A methionine lies midway along one of the helices of this site, in the helix-turn-helix domain of a resolvase-type protein from the Terrabacteria group. Leucine, valine and alanine surround it, with charged side chains and a glycine-rich loop nearby. Facing it is a 70-residue minibinder with three helices and a long acidic loop.

Target: MARKVESRYILFTGENHEIVKFDFTQRQIETFITLWNQGYPINKIADRLNTSKVSVALIAMDLKMAGRIGPRVGGLLGKKKVIS

Starting binder: QNFSLKELLRLASQALRRMLSPAQAARALEVLDDLLPPDDDDDPDDDDKTFSKKEVPLFIRAAAARIRRQ

The predicted pose of the binder on its target:
Amino acid sequence: MARKVESRYILFTGENHEIVKFDFTQRQIETFITLWNQGYPINKIADRLNTSKVSVALIAMDLKMAGRIGPRVGGLLGKKKVIS
Amino acid sequence: QNFSLKELLRLASQALRRMLSPAQAARALEVLDDLLPPDDDDDPDDDDKTFSKKEVPLFIRAAAARIRRQ
């Protein structure tokens, strides 16, 4: 089993000890996509994923590049009032 | 010093343009531009919308690494 590493969401340089957590599960990514499409602000997404705002920004960038999310009103900050 | 989301993305855009090939930088800037909030939503005094000085270089390095794997 030489290759078990999923590099799907490793987004740090590898040299920083103060690490943004980048090893997210598929469930966490699905949650991100749902909250992104619902307009959740970056801090609320970070709270739901139990991670930092900077990690959320990196997930957004990754998924935008992969075509898994589109643009939304408010960009990373989302809406002032979250649509439930 | 804390940085607003727009300042973070602007600093990242400047750094990535210097760190990446022109093609990679163009892609990075296009992606980052789509993440920009409207001016009226950006609030540098709101801790929920800001990033620490230490987070800025971490974001930039991770973003560069992601673009390079493209």

All structures and outcomes here are computed, so every statement about binding reflects a prediction and no measurement. Each mutant edits the binder and is compared with the working design, the best found up to that point.

The first mutant has glutamate in place of Leu32 and threonine in place of Ile67. The result is a large predicted loss, with no reliable placement on the target. In the working design, Ile67 of the third helix covers the target's Met61 and Met65, while Leu32 of the second helix grazes Met61. Both edits bring polar groups to a greasy surface, and either could be responsible.

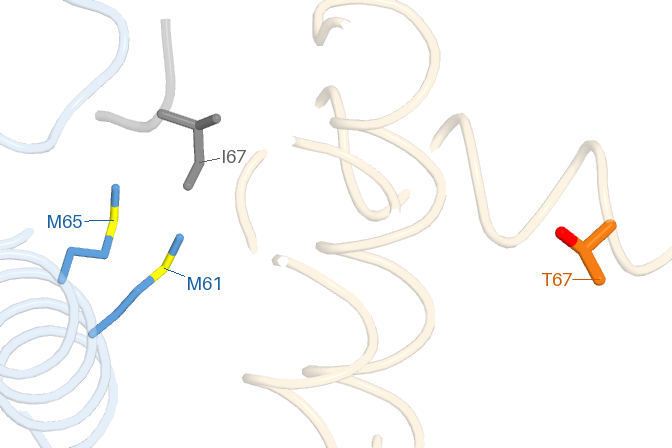
Threonine in place of Ile67, overlaid on the earlier pose near target Met61 and Met65, with the old side chain gray, the new one orange and the target blue. These views use one predicted model apiece and draw its polar contacts as dashes; the description keeps to bonds found in a majority of the models.

Proline in place of Leu32, with valine in place of Leu58, is predicted to weaken binding greatly, and the complex becomes uncertain. Leu58, in the binder's third helix, ordinarily meets the target's Asn16. Valine shortens that reach, while proline lacks a backbone amide hydrogen and may disrupt the second helix.

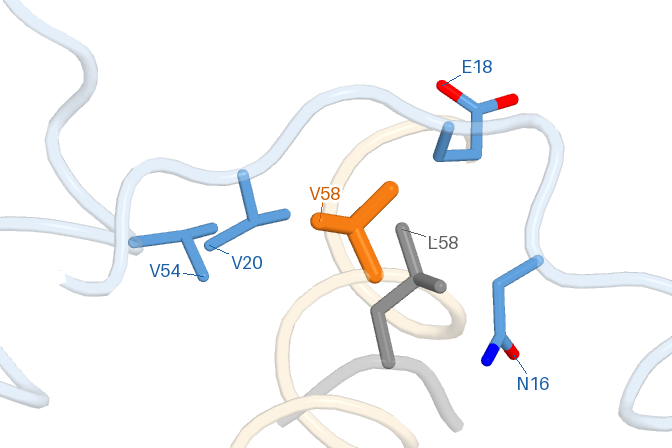
Valine in place of Leu58, near target Asn16, Glu18, Val20 and Val54.

Three loop edits come together: lysine in place of Leu36, tyrosine in place of Asp42 and glutamate in place of Phe51. They bring a large predicted loss and no dependable binding geometry. Leu36 and Asp42 only skim the target, but Phe51 rests against its Ile42, Lys53 and Val54. A charge at this largely nonpolar contact is a plausible cause, though it is not tested alone.

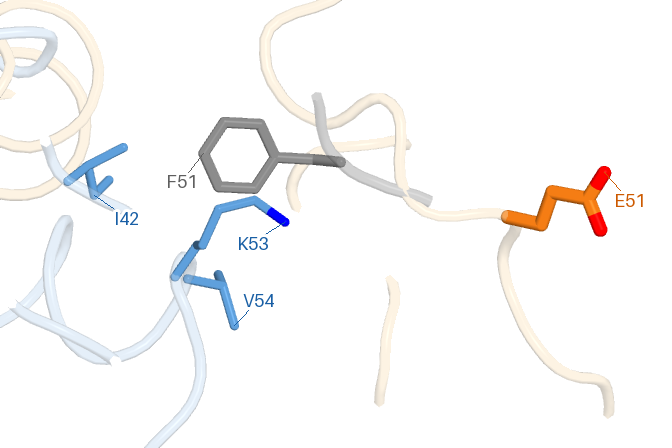
Glutamate in place of Phe51, overlaid on the earlier pose near target Ile42, Lys53 and Val54.

With phenylalanine in place of Leu9, serine in place of Pro38 and alanine in place of Asp48, predicted binding is essentially unchanged. Phe9 reaches from the first helix to the target's Leu76. In the loop, Ser38 gives up proline's contact with target Gly74, and Ala48 still touches target Asn43 but cannot hydrogen-bond to it through its side chain. These shifts may offset one another, and the working design stays.

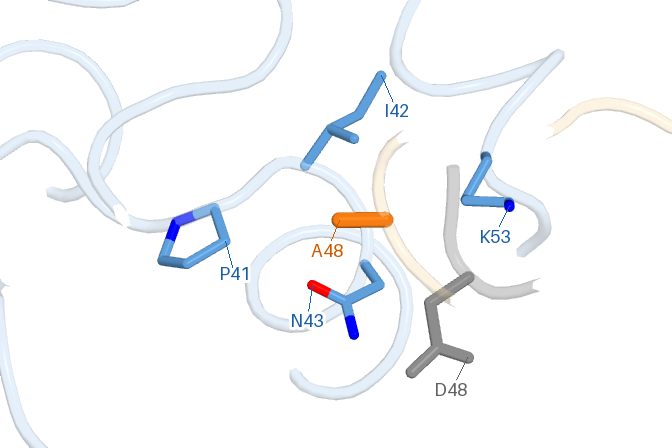
Alanine in place of Asp48, near target Pro41, Ile42, Asn43 and Lys53.

Methionine in place of Leu32 and aspartate in place of Ala63 produce a large predicted loss, leaving the binder without a convincing pose. Ala63, on the third helix, sits directly against the target's Met61. Methionine keeps position 32 nonpolar, so the likelier problem is a carboxylate forced against Met61, where it would shed water without finding a partner.

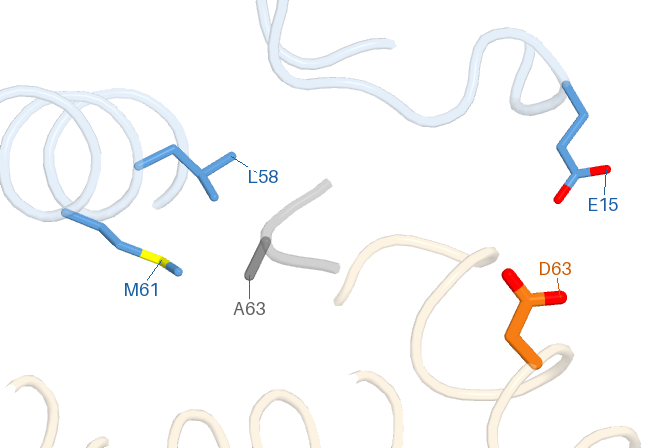
Aspartate in place of Ala63, overlaid on the earlier pose near target Glu15, Leu58 and Met61.

Glutamine in place of Asp42, paired with leucine in place of Arg69, is predicted to weaken binding. Gln42 brushes the target's Leu77 just as aspartate does. Near the end of the third helix, Leu69 loses arginine's faint contact with target Ile10 and Leu11, and the binder's Leu58 leaves target Asn16. Such modest changes do not clearly explain the result.

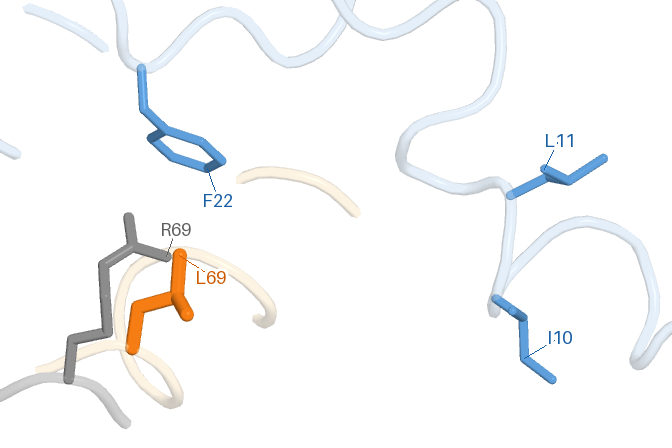
Leucine in place of Arg69, near target Ile10, Leu11 and Phe22.

A mutant carries serine in place of Arg27, serine in place of Lys54 and asparagine in place of Phe59. Its predicted loss is large, and its position on the target is unresolved. Lys54 has no lasting contact to lose, but Arg27 hydrogen-bonds to the backbone of target Met65. Phe59 spreads from the third helix over target Val54, Ala57 and Leu58, a nonpolar patch that a small amide probably covers poorly.

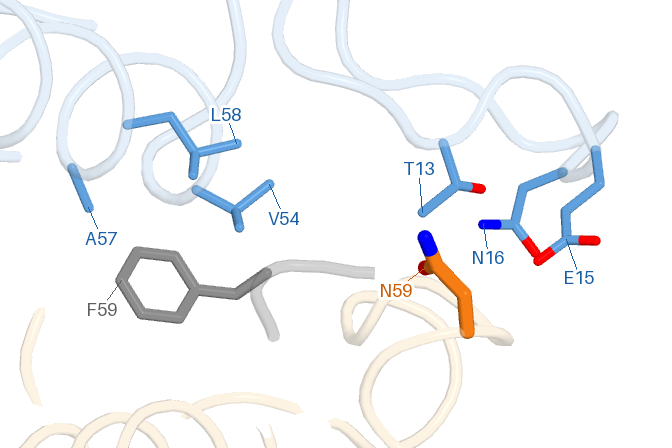
Asparagine in place of Phe59, overlaid on the earlier pose near target Val54, Ala57 and Leu58.

Isoleucine in place of Leu5 and leucine in place of Ala62 yield a predicted gain. Ile5, in the first helix, retains the contacts with target Leu76 and Leu77. Leu62, in the third, keeps alanine's contacts with target Phe22 and Leu58 and extends to Val20, suggesting that it fills spare hydrophobic space. The binder's Leu9 also reaches target Leu76, so the credit cannot be assigned to one contact. Both edits enter the working design.

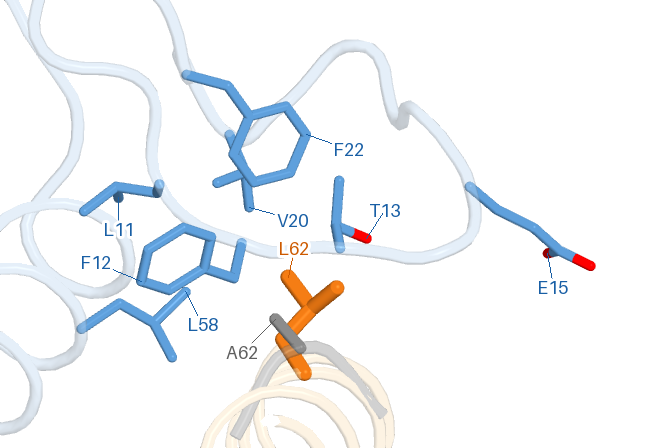
Leucine in place of Ala62, near target Val20, Phe22 and Leu58.

Tyrosine in place of Asp34, together with leucine in place of Pro37, is predicted to weaken binding sharply. Tyr34, on the second helix, hydrogen-bonds to the backbone of target Ile69 and Gly70 but forfeits aspartate's salt bridge with Lys64. In the loop, Leu37 meets target Arg72 where proline meets Leu77, and the binder's Arg27 loses its backbone hydrogen bond. The new contacts apparently fail to repay those displaced.

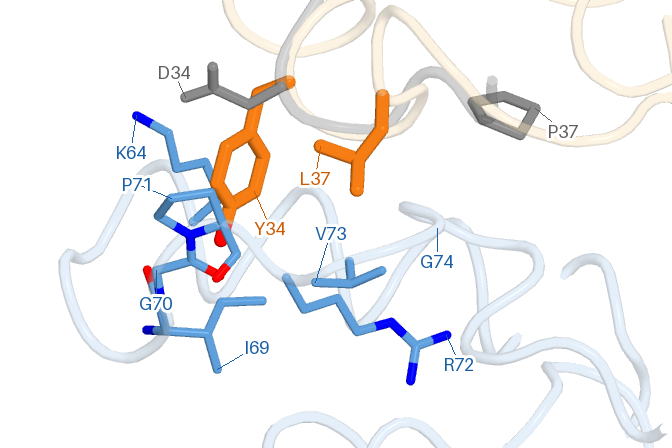
Tyrosine in place of Asp34 and leucine in place of Pro37, near target Lys64, Ile69, Gly70 and Arg72.

Tyrosine in place of Leu35, alanine in place of Lys49 and phenylalanine in place of Glu55 give a large predicted loss, with no trustworthy complex. Leu35, on the second helix, nestles among the target's Trp36, Met61 and Leu76 and shares a backbone hydrogen bond with Leu76. Tyrosine may be too bulky there. The other edits also disturb contacts, those of Lys49 with target Pro41 and Leu77 and of Glu55 with target Val54.

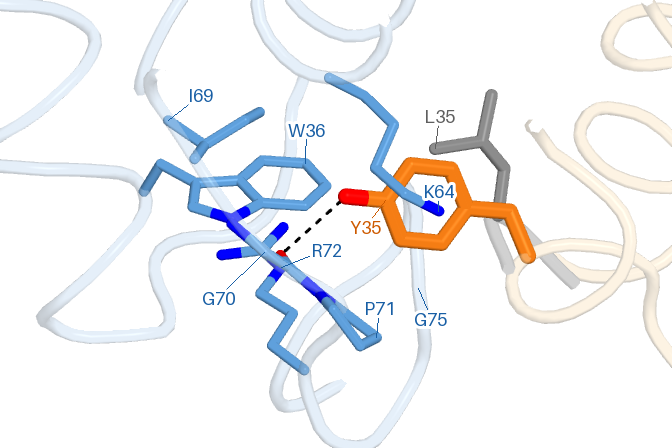
Tyrosine in place of Leu35, near target Trp36, Lys64 and Gly75.

For glutamate in place of Asp34 and valine in place of Phe59, the predicted loss is large, and no pose is well supported. Glutamate preserves the charge that pairs with target Lys64, albeit on a longer arm. Suspicion therefore falls on valine, which is hydrophobic but probably too short to span the target's Val54, Ala57 and Leu58.

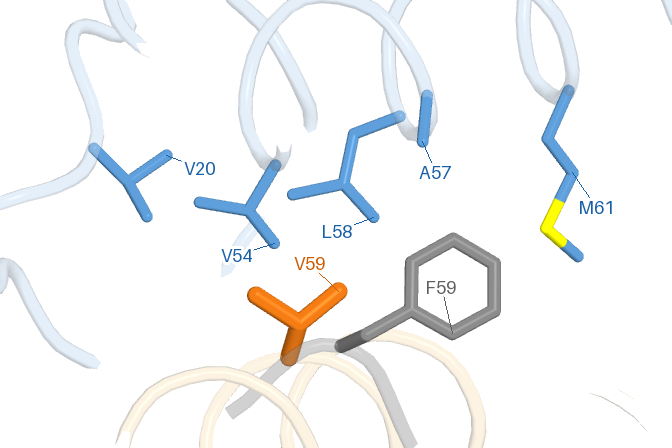
Valine in place of Phe59, overlaid on the earlier pose near target Val54, Ala57, Leu58 and Met61.

Alanine in place of Ile5, serine in place of Asp48 and tryptophan in place of Gln70 leave predicted binding about level. Ala5 keeps target Leu77 but loses Leu76, and Ser48 stays against target Asn43. At the binder's tail, Trp70 adds target Ala66 to the existing Met65 contact. Surface gained at one end may balance surface lost at the other, and none of the edits is kept.

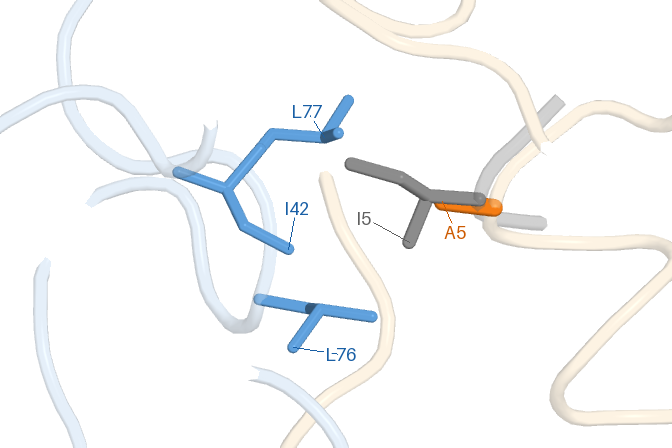
Alanine in place of Ile5, near target Ile42, Leu76 and Leu77.

Valine in place of Arg27, tyrosine in place of Val31 and isoleucine in place of Arg66 amount to a predicted loss. On the second helix, Val27 drops the hydrogen bond to target Met65, and Tyr31 keeps target Lys64 and Met65 but loses Met61. On the third, Ile66 gains target Leu58 while giving up the salt bridge with Asp62. The binder's Arg69 takes over that pairing, seemingly without making up the deficit.

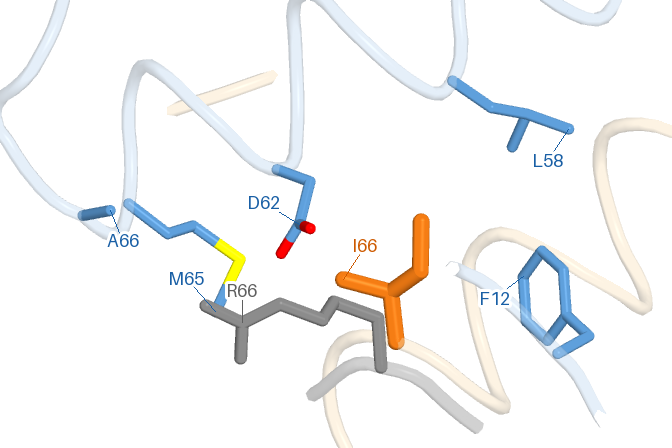
Isoleucine in place of Arg66, near target Phe12, Leu58, Asp62 and Met65.

Glutamate in place of Asp41 and lysine in place of Arg66 make little predicted difference and are set aside. Glu41, in the loop, still touches target Lys80 but loses the salt bridge to it and the contact with Leu77. Lys66 lets go of target Phe12 and Met65 while keeping the salt bridge with Asp62, which suggests that either positive side chain can serve.

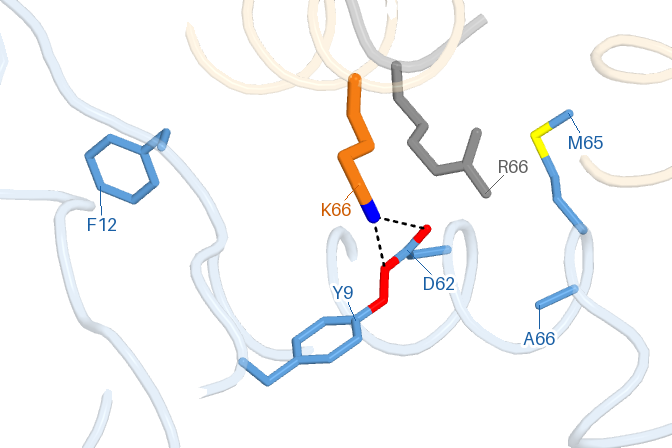
Lysine in place of Arg66, near target Phe12, Asp62 and Met65.

With glutamine in place of Asp41 and leucine in place of Phe51, the prediction again holds steady, as does the working design. Gln41 exchanges its contacts with target Leu77 and Lys80 for a hydrogen bond to the backbone of Gly78, so the Lys80 salt bridge looks dispensable. Leu51 loses target Ile42 but keeps Lys53 and Val54, consistent with a position that accepts a smaller nonpolar group.

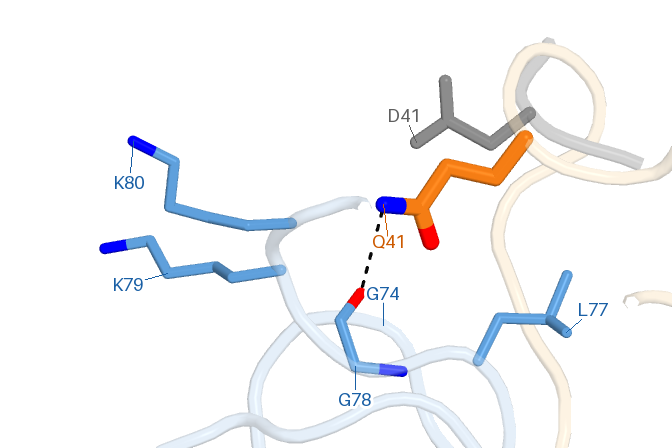
Glutamine in place of Asp41, near target Leu77, Gly78 and Lys80.

Serine in place of Asp48, asparagine in place of Lys49 and valine in place of Ile67 are predicted to strengthen binding. Asn49 leaves target Pro41, keeps Leu77 and hydrogen-bonds to both the backbone and side chain of Asn43. Ser48 takes over from the binder's Asp47 a backbone hydrogen bond to target Lys53, while Val67 keeps target Met65 but loses Met61. Serine at 48 has already appeared without a predicted gain, which points toward asparagine, though nothing isolates it. All three edits are carried forward.

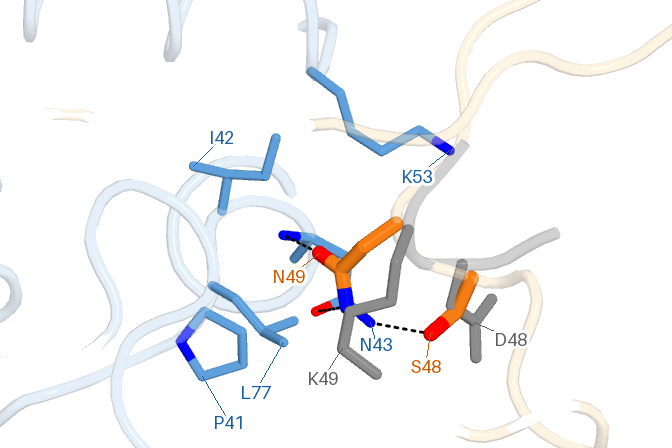
Asparagine in place of Lys49 and serine in place of Asp48, near target Asn43, Lys53 and Leu77.

Leucine in place of Ser48 and methionine in place of Phe59 cause a large predicted loss. Leu48 still touches target Asn43, but the hydrogen bond to Lys53 reverts to the binder's Asp47. Met59 loses target Val54 and only glances off Ala57, Leu58 and Met61. A flexible chain seems a poor substitute for the flat ring, although Leu48 may contribute to the loss.

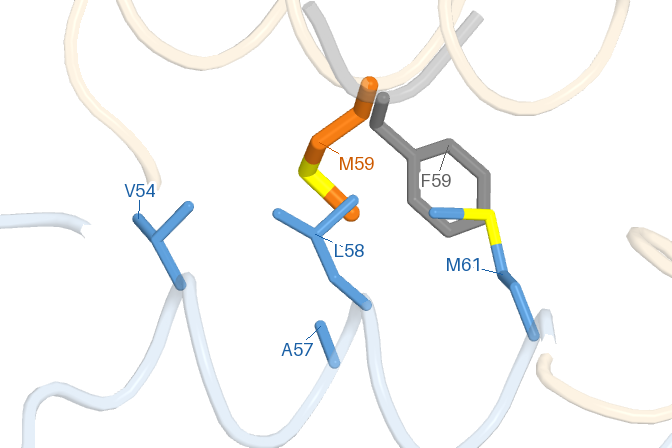
Methionine in place of Phe59, near target Val54, Ala57, Leu58 and Met61.

The best design overall thus differs from the start by Ile5, Ser48, Asn49, Leu62 and Val67. It is predicted to bind more strongly, with a confidently modelled interface.

Final binder: QNFSIKELLRLASQALRRMLSPAQAARALEVLDDLLPPDDDDDPDDDSNTFSKKEVPLFIRLAAARVRRQ

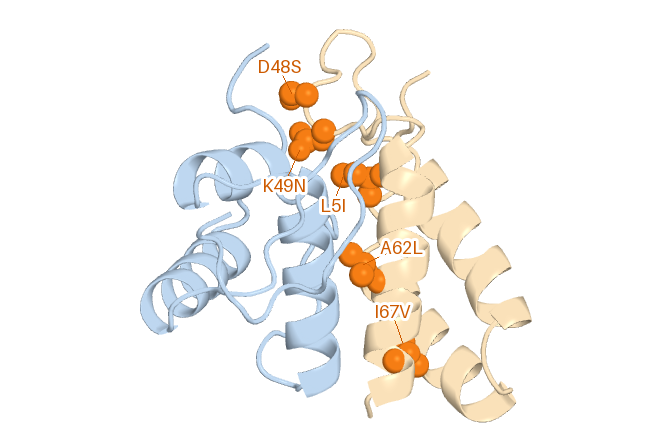
The whole final complex, with the target pale blue, the binder pale orange and the side chains that differ from the start as orange spheres.

The predictions favor close nonpolar cover of the target helix running from Val54 to Met65. Binder position 59 appears to want phenylalanine, since every replacement accompanies a large predicted loss, though always alongside other edits. Leucine suits position 62, reaching target Val20 and Leu58, and position 35, among target Trp36, Met61 and Leu76. Val31, Leu32 and a small Ala63 surround the target's Met61, while position 51 accepts phenylalanine or leucine and position 67 isoleucine or valine.

Around this core, the models favor an acid at binder position 34 for target Lys64, a base at 66 for target Asp62, and Arg27 for the backbone of target Met65. In the loop, they favor serine and asparagine at 48 and 49, beside target Asn43 and Lys53. They argue against charges at binder positions 32, 51 and 63, proline in the second helix, and tyrosine at 31, 34 or 35, with the caution that each of these is seen only in combination with other edits.